# A Nanobody on a Bacterial J Domain: What the Interface Rewards

The target is a DnaJ domain-containing protein from bacteria. J domains are best known for stimulating Hsp70 chaperones through a conserved His-Pro-Asp motif, here His37 to Asp39.

Target sequence: MPVPSRDADAYAVLGVEPSASQDEIRRAYRRRVRDAHPDMGGSADAFQAVRDAFEAVGDPESRARYERTRVR

The binder is a nanobody, numbered sequentially along the chain shown.

Starting design: QVQLQESGGGLVQAGGSLRLSCAASGSTSSLFWMGWYRQAPGKEREQVAGILDDGSTFYADSVKGRFTISRDNDTVYLQMNSLKPEDTAVYYCAADKFSDYRGGGLERYWGQGTQVTVSS

Structures and outcomes alike are computed; no experiment has tested them.

In the starting design, all three CDRs and part of the framework meet the target. Phe32 and Trp33 of CDR1 lie over the loop residues His37, Asp39 and Met40, with Phe32 also reaching helical Val33 and Arg34. In CDR2, Leu52 and Phe58 cover Met40, while Asp53 forms a salt bridge with target Arg34. CDR3 sends Phe98 against the helical residues Tyr29, Arg30, Val33 and Arg34, and Leu106 against Phe47 and Arg51. Asp39 is a polar focus, contacted by binder Tyr37, Gln47 and Arg108.

## F32D, F98I and G104L

This design changes CDR1 and CDR3 together. Phe32 packs on target Val33, Arg34 and His37; Phe98 packs on Tyr29, Arg30, Val33 and Arg34; and the backbone of Gly104 hydrogen-bonds to Tyr29. The triple substitution ranks far worse than the starting design, which remains the best design so far. The binder can no longer be placed with confidence, so the new contacts are unknown. Losing two aromatic side chains from a largely nonpolar patch may contribute, but the edits are not separated.

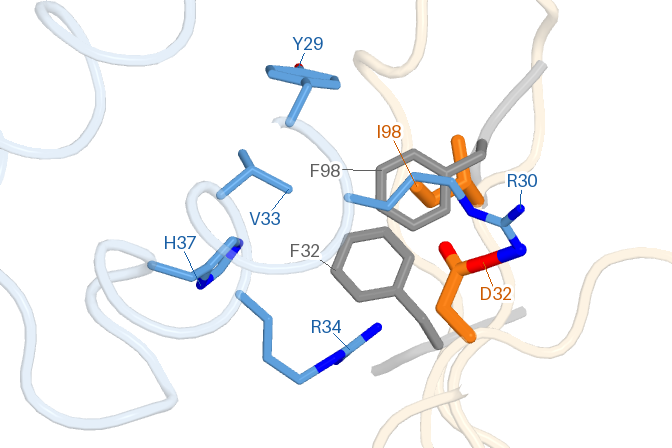
Close-up of F32D and F98I near target Tyr29, Arg30, Val33, Arg34 and His37, with old side chains gray, new ones orange and target residues blue. Throughout, dashed lines are the polar contacts of just the one model drawn; the discussion ignores those that don't recur across predictions.

## R108Q

Arg108, in CDR3, forms a salt bridge with target Asp39. Glutamine is polar but uncharged. By the score, this design is far inferior to the best design so far, which is retained. The model settles into a different pose, in which Gln108 packs on target Arg51 instead. The likely reason is the loss of a positive charge facing Asp39.

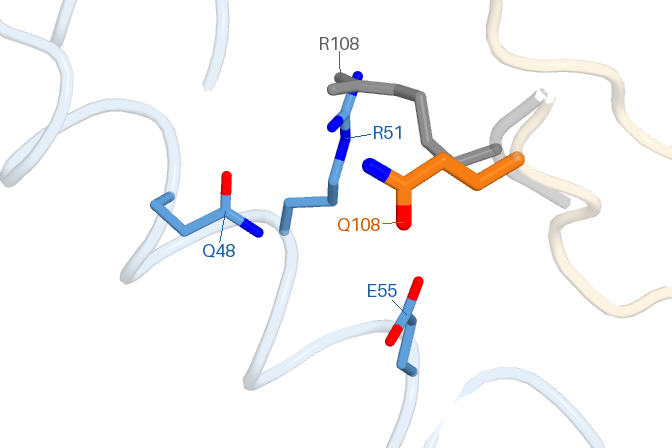
Close-up of R108Q, with the old binder laid onto the new pose, beside target Gln48, Arg51 and Glu55.

## F98L and R108F

Two CDR3 positions change here. Phe98 packs on the helical residues Tyr29, Arg30, Val33 and Arg34, and Arg108 pairs with Asp39. Leucine keeps position 98 nonpolar without the aromatic ring; phenylalanine gives position 108 a ring without the charge. Predicted binding is greatly reduced, and the best design so far stands. No reliable placement emerges from which to read new contacts. Removing the charge opposite Asp39 is a plausible factor, though the pair cannot show how much each edit matters.

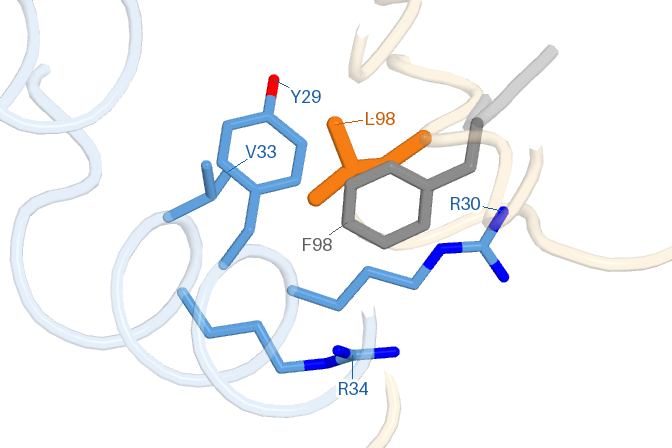
Close-up of F98L, laid onto the earlier design's pose, with target Tyr29, Arg30, Val33 and Arg34.

## L52Y

Leu52, in CDR2, packs on target Arg34 and Met40, bridging helix and loop. Tyrosine is larger and carries a hydroxyl group. This single substitution is predicted to destabilize the complex strongly, so it is not carried forward. The modelled position of the binder becomes too uncertain to assign contacts to Tyr52. The added bulk may be hard to accommodate where leucine fits.

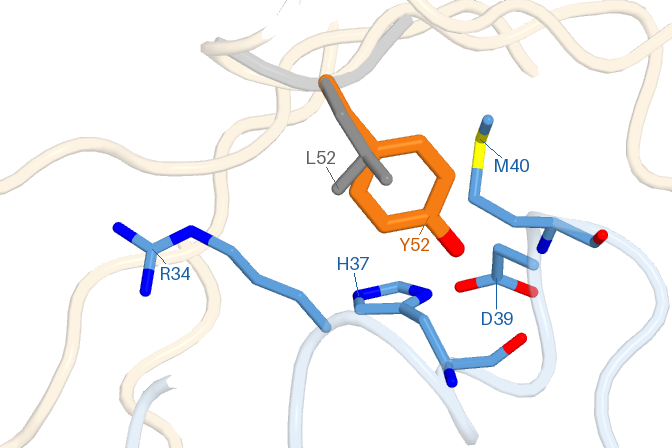
Close-up of L52Y, laid onto the earlier design's pose, with target Arg34, His37, Asp39 and Met40.

## S56P and L106I

Ser56, in CDR2, makes only marginal contact with target Met40. Leu106, in CDR3, packs on Phe47 and Arg51. The design with both substitutions ranks better than the starting design and becomes the best design so far. Pro56 touches Met40 as lightly as serine did, while Ile106 keeps its contacts and adds Val33. Elsewhere, Phe98 loses its packing on Tyr29, and binder Asp96 comes near target Asp39, an unfavorable pairing of like charges. The broader nonpolar contact at 106 may help, but the gain belongs to the pair.

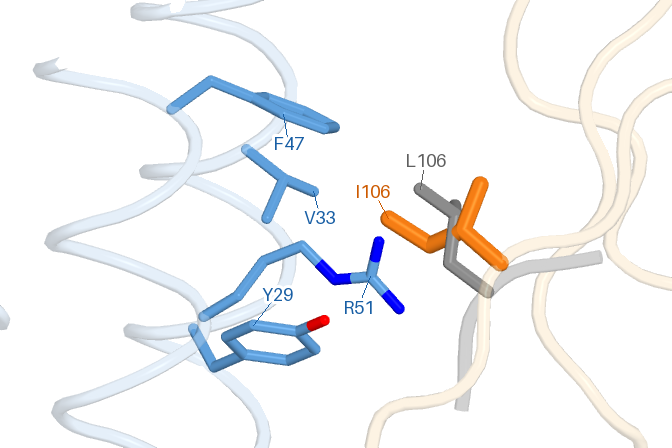
Close-up of L106I with target Tyr29, Val33, Phe47 and Arg51.

## D96Y

Asp96, in CDR3, hydrogen-bonds to target His37 but also lies close to the like-charged Asp39. Tyrosine removes the charge and adds a large ring. Predicted affinity falls sharply, and the previous design is kept. Tyr96 does make contacts of its own, packing on His37 and Asp39 and hydrogen-bonding to Asp39, and binder Asp54 gains a salt bridge with Arg34. In exchange, Phe32 and Trp33 lose their packing on His37, and Arg108 loses its salt bridge with Asp39. The larger side chain probably displaces these neighbors.

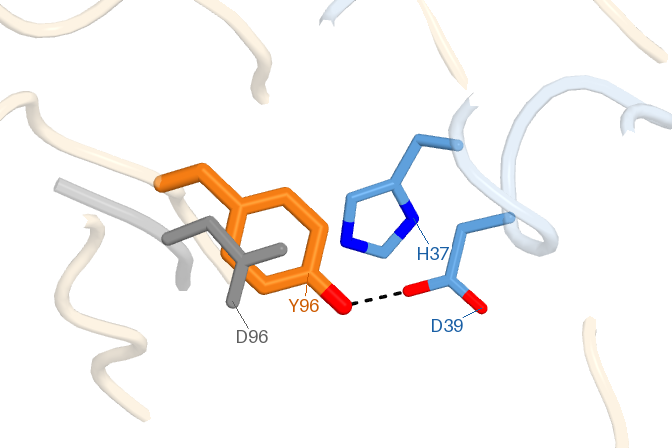
Close-up of D96Y with target His37 and Asp39.

## W33F

Trp33, in CDR1, packs on the loop residues His37, Asp39 and Met40. Phenylalanine is also aromatic, but smaller and without the indole nitrogen. The design is superior by the score and becomes the best design so far. Phe33 packs on the same target residues, and binder Asp96 is no longer uncomfortably close to target Asp39. A smaller ring may preserve the useful contact with less crowding.

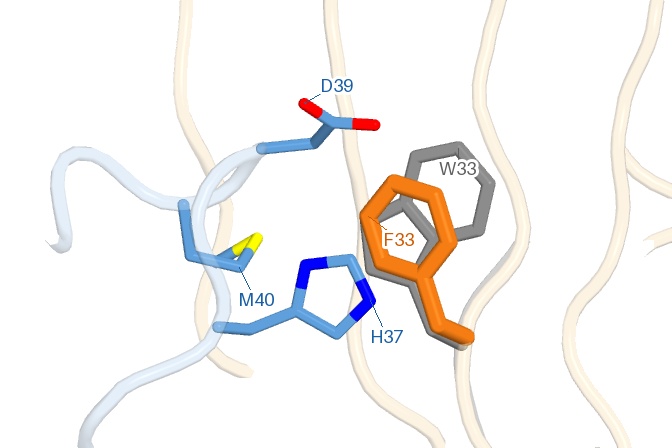
Close-up of W33F with target His37, Asp39 and Met40.

## D53Q

Asp53, in CDR2, forms a salt bridge with target Arg34. Glutamine is longer, polar and neutral. This design ranks worse than the best design so far, which is unchanged. Gln53 finds no lasting contact with the target. The simplest explanation is electrostatic: without a negative charge, the side chain cannot form the salt bridge with Arg34.

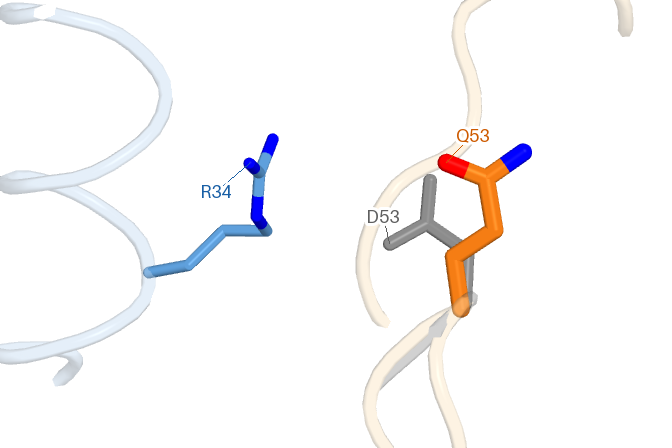
Close-up of D53Q with target Arg34.

## D53V and D54E

Neighboring CDR2 positions change together. Asp53 holds the salt bridge with target Arg34, while Asp54 only grazes that residue. Valine is neutral and nonpolar; glutamate keeps the acid on a longer side chain. The pair is predicted to destabilize the complex severely, and neither edit is kept. The prediction gives no dependable arrangement at the interface. Loss of the charge at position 53 is a reasonable suspect, but the contribution of D54E remains unknown.

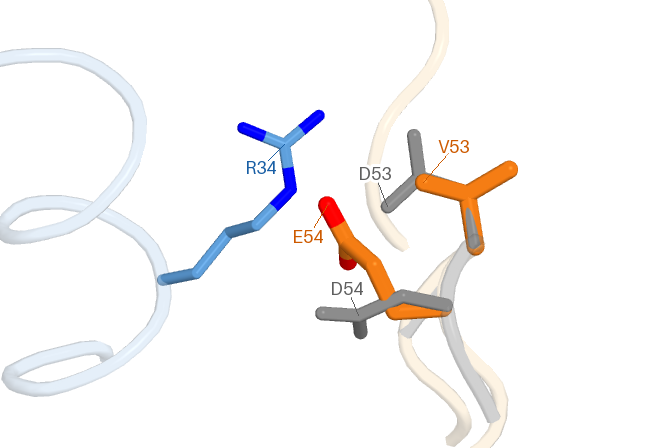
Close-up of D53V and D54E, laid onto the earlier design's pose, with target Arg34.

## R102P, G105D and I106L

All three substitutions lie in CDR3. In the best design so far, Arg102 has only slight contact with target Arg26, Arg30 and Phe54, Gly105 touches Arg51 lightly, and Ile106 packs on Val33, Phe47 and Arg51. Together the edits improve predicted binding, and this becomes the best design so far.

Pro102 lies lightly against Arg26, Phe54 and Gly58. Asp105 hydrogen-bonds to Tyr29 and both packs on and forms a salt bridge with Arg51. Leu106 keeps the packing of isoleucine, and its backbone now hydrogen-bonds to Tyr29, replacing the bond from the backbone of Gly104. Phe98 regains packing on Tyr29 and adds Arg34, while binder Tyr101 gains a hydrogen bond to Asp59. The opposite charges of Asp105 and Arg51 offer a plausible benefit, but this design does not isolate it.

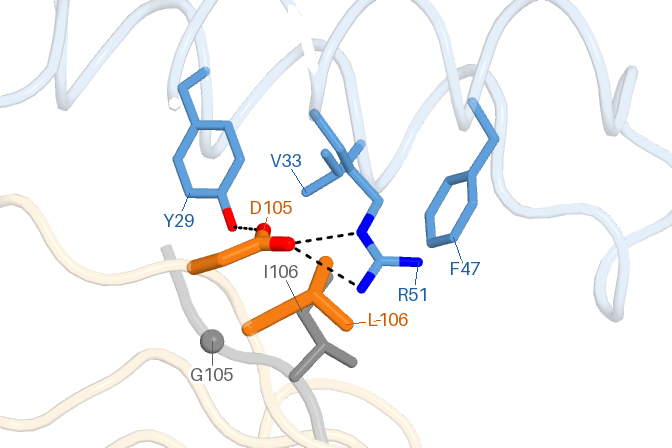
Close-up of G105D and I106L with target Tyr29, Val33, Phe47 and Arg51.

## F32W and F98K

Phe32 of CDR1 packs on target Val33, Arg34 and His37, and Phe98 of CDR3 on Tyr29, Arg30, Val33 and Arg34. Tryptophan enlarges the first aromatic side chain; lysine replaces the second with a flexible, positively charged one. The design ranks far worse and is set aside. Its contacts cannot be assigned because the predicted pose is unreliable. Lysine would bring positive charge toward Arg30 and Arg34, a likely source of repulsion, though F32W may also contribute.

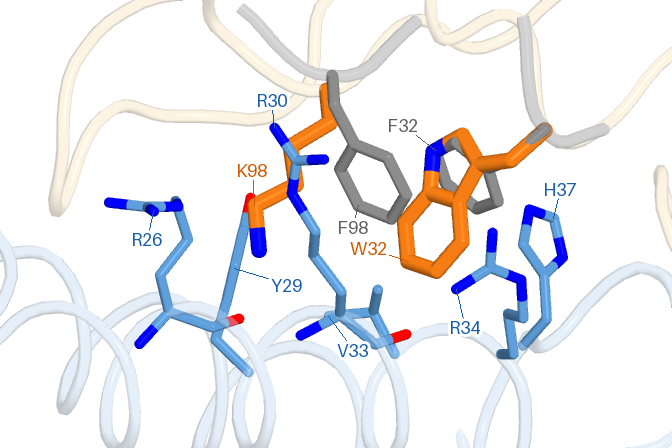
Close-up of F32W and F98K, laid onto the earlier design's pose, with target Arg26, Tyr29, Arg30, Val33, Arg34 and His37.

## F58L and D96H

Phe58, in CDR2, packs on the loop residues Met40 and Gly41, and Asp96, in CDR3, hydrogen-bonds to His37. Leucine is nonpolar but lacks a ring; histidine lacks aspartate's negative charge. Predicted affinity falls steeply, leaving the best design so far in place. The model is not sure enough of the binding arrangement to show what replaces the old contacts. Loss of the acid near His37 may matter, but the two edits remain entangled.

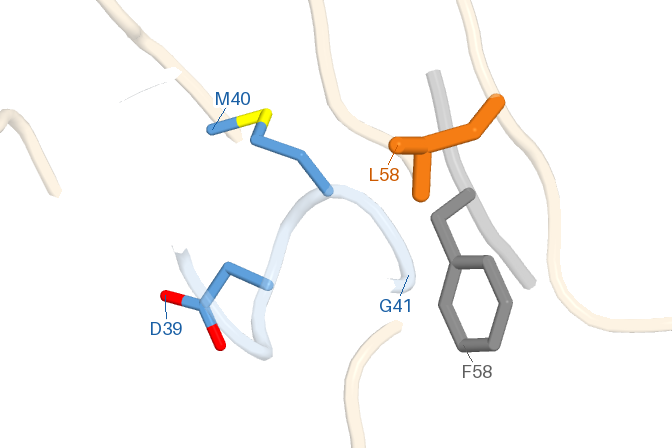
Close-up of F58L with target Asp39, Met40 and Gly41.

## P102Y

Pro102, in CDR3, rests lightly near target Arg26, Phe54 and Gly58. Tyrosine offers a larger, aromatic surface. The substitution is inferior by the score, and proline stays. Tyr102 packs on Asp59 and Pro60, but neighboring Tyr101 loses its hydrogen bond to Asp59. The bulk of the new side chain may crowd out that interaction, so extra packing here is not a clear gain.

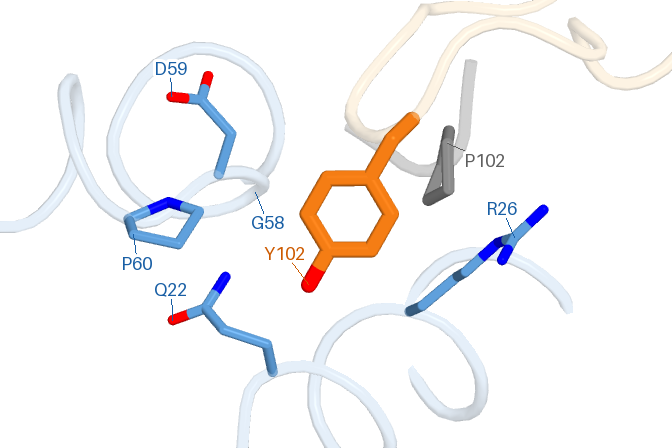
Close-up of P102Y with target Gln22, Arg26, Gly58, Asp59 and Pro60.

## G103N

Gly103, in CDR3, lies close to target Phe54, Gly58 and Asp59 with little direct contact. Asparagine adds a polar side chain. The complex is predicted to be much less stable, so glycine is retained. Asn103 packs on Phe54, yet Leu52 and Phe98 both lose packing on Arg34, and Tyr101 loses its hydrogen bond to Asp59. There may simply be too little room for a side chain at this position.

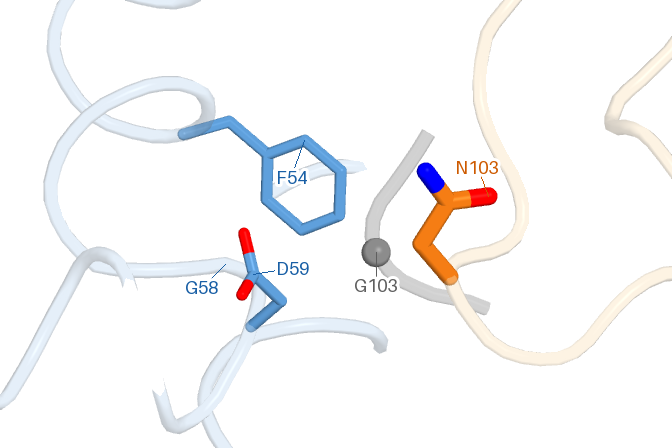
Close-up of G103N with target Phe54, Gly58 and Asp59.

## L52F and P102S

Leu52 of CDR2 packs on target Arg34 and Met40; Pro102 of CDR3 has slight contact with Arg26, Phe54 and Gly58. Phenylalanine is bulkier than leucine, and serine is small and polar. This design ranks far below the best design so far, and neither change is adopted. No trustworthy pose is available to explain the result through contacts. The extra size at position 52 is a possible cause, but P102S cannot be excluded.

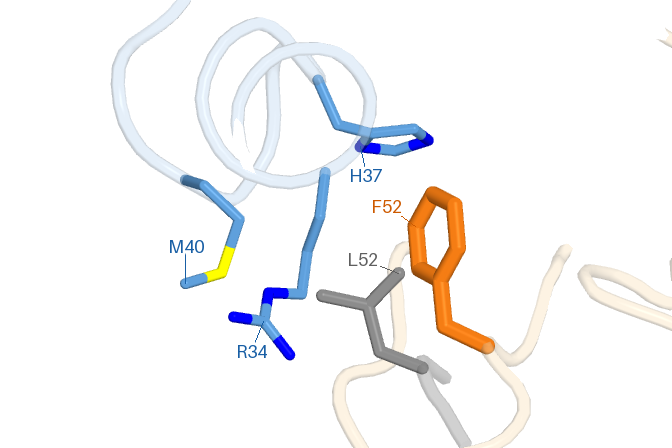
Close-up of L52F with target Arg34, His37 and Met40.

## G103R

Gly103 again sits beside target Phe54, Gly58 and Asp59. Arginine introduces a long, positively charged side chain. Predicted binding is greatly reduced, and the glycine remains. Arg103 makes only slight contact with Arg26 and Phe54. Binder Asp54 gains a salt bridge with Arg34, but Leu52 and Phe98 lose packing on that same residue, and Tyr101 loses its bond to Asp59. Added bulk is again the likely difficulty.

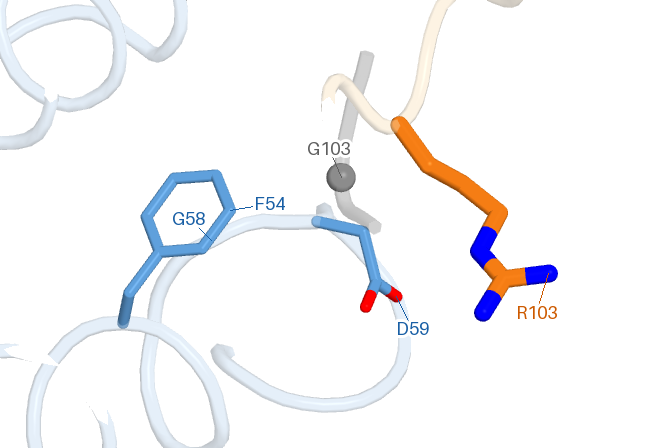
Close-up of G103R with target Phe54, Gly58 and Asp59.

## D105G

Asp105, in CDR3, hydrogen-bonds to target Tyr29 and both packs on and forms a salt bridge with Arg51. Glycine removes the side chain. The design ranks worse, so aspartate is kept. Gly105 has only faint contact with Tyr29 and Phe54. The missing negative charge opposite Arg51 probably accounts for at least part of the loss.

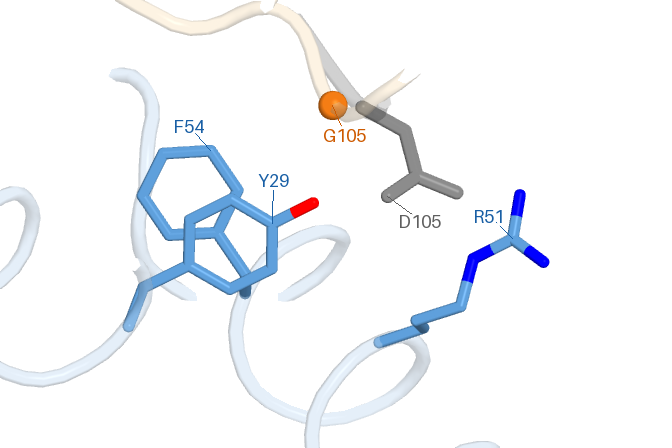
Close-up of D105G with target Tyr29, Arg51 and Phe54.

## The best design overall

The best design overall is the one that introduced R102P, G105D and I106L, building on S56P and W33F. It ranks far better than the starting design. Position 106 is leucine again, so the net substitutions are W33F, S56P, R102P and G105D.

Final design: QVQLQESGGGLVQAGGSLRLSCAASGSTSSLFFMGWYRQAPGKEREQVAGILDDGPTFYADSVKGRFTISRDNDTVYLQMNSLKPEDTAVYYCAADKFSDYPGGDLERYWGQGTQVTVSS

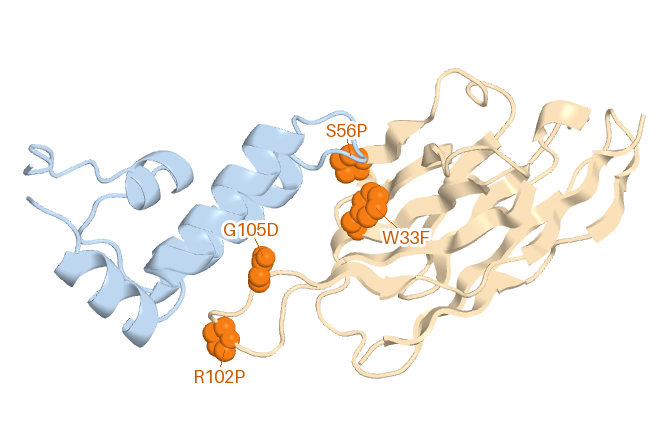
The whole final complex, with the target pale blue, the binder pale orange and the side chains that differ from the start shown as orange spheres.

## What this target wants from a binder

The predictions favor a nonpolar core framed by well-placed charges. At position 33, phenylalanine is preferred to tryptophan against His37, Asp39 and Met40. Leucine suits position 52: tyrosine alone fares far worse, and phenylalanine does so alongside another edit. Aromatic side chains at 32, 58 and 98 are sensible to keep, although their replacements were tested only in combinations. Position 106 accepts leucine or isoleucine in improved designs, with no isolated comparison between them.

Charge should complement the target. The predictions favor an acid at 53 facing Arg34, an acid at 105 facing Arg51, and arginine at 108 facing Asp39. Aspartate at 96 is also worth keeping near His37; tyrosine there is strongly disfavored, even though it makes new contacts. Tyr37 and Gln47 also engage Asp39, but their replacement is untested.

Finally, CDR3 needs restraint. Glycine at 103 is strongly favored over asparagine or arginine, and proline at 102 over tyrosine. The designs to avoid are those that neutralize a paired charge, place positive charge near the target's arginines, or add bulk in tight places. A new contact is worth little if it costs the neighboring ones.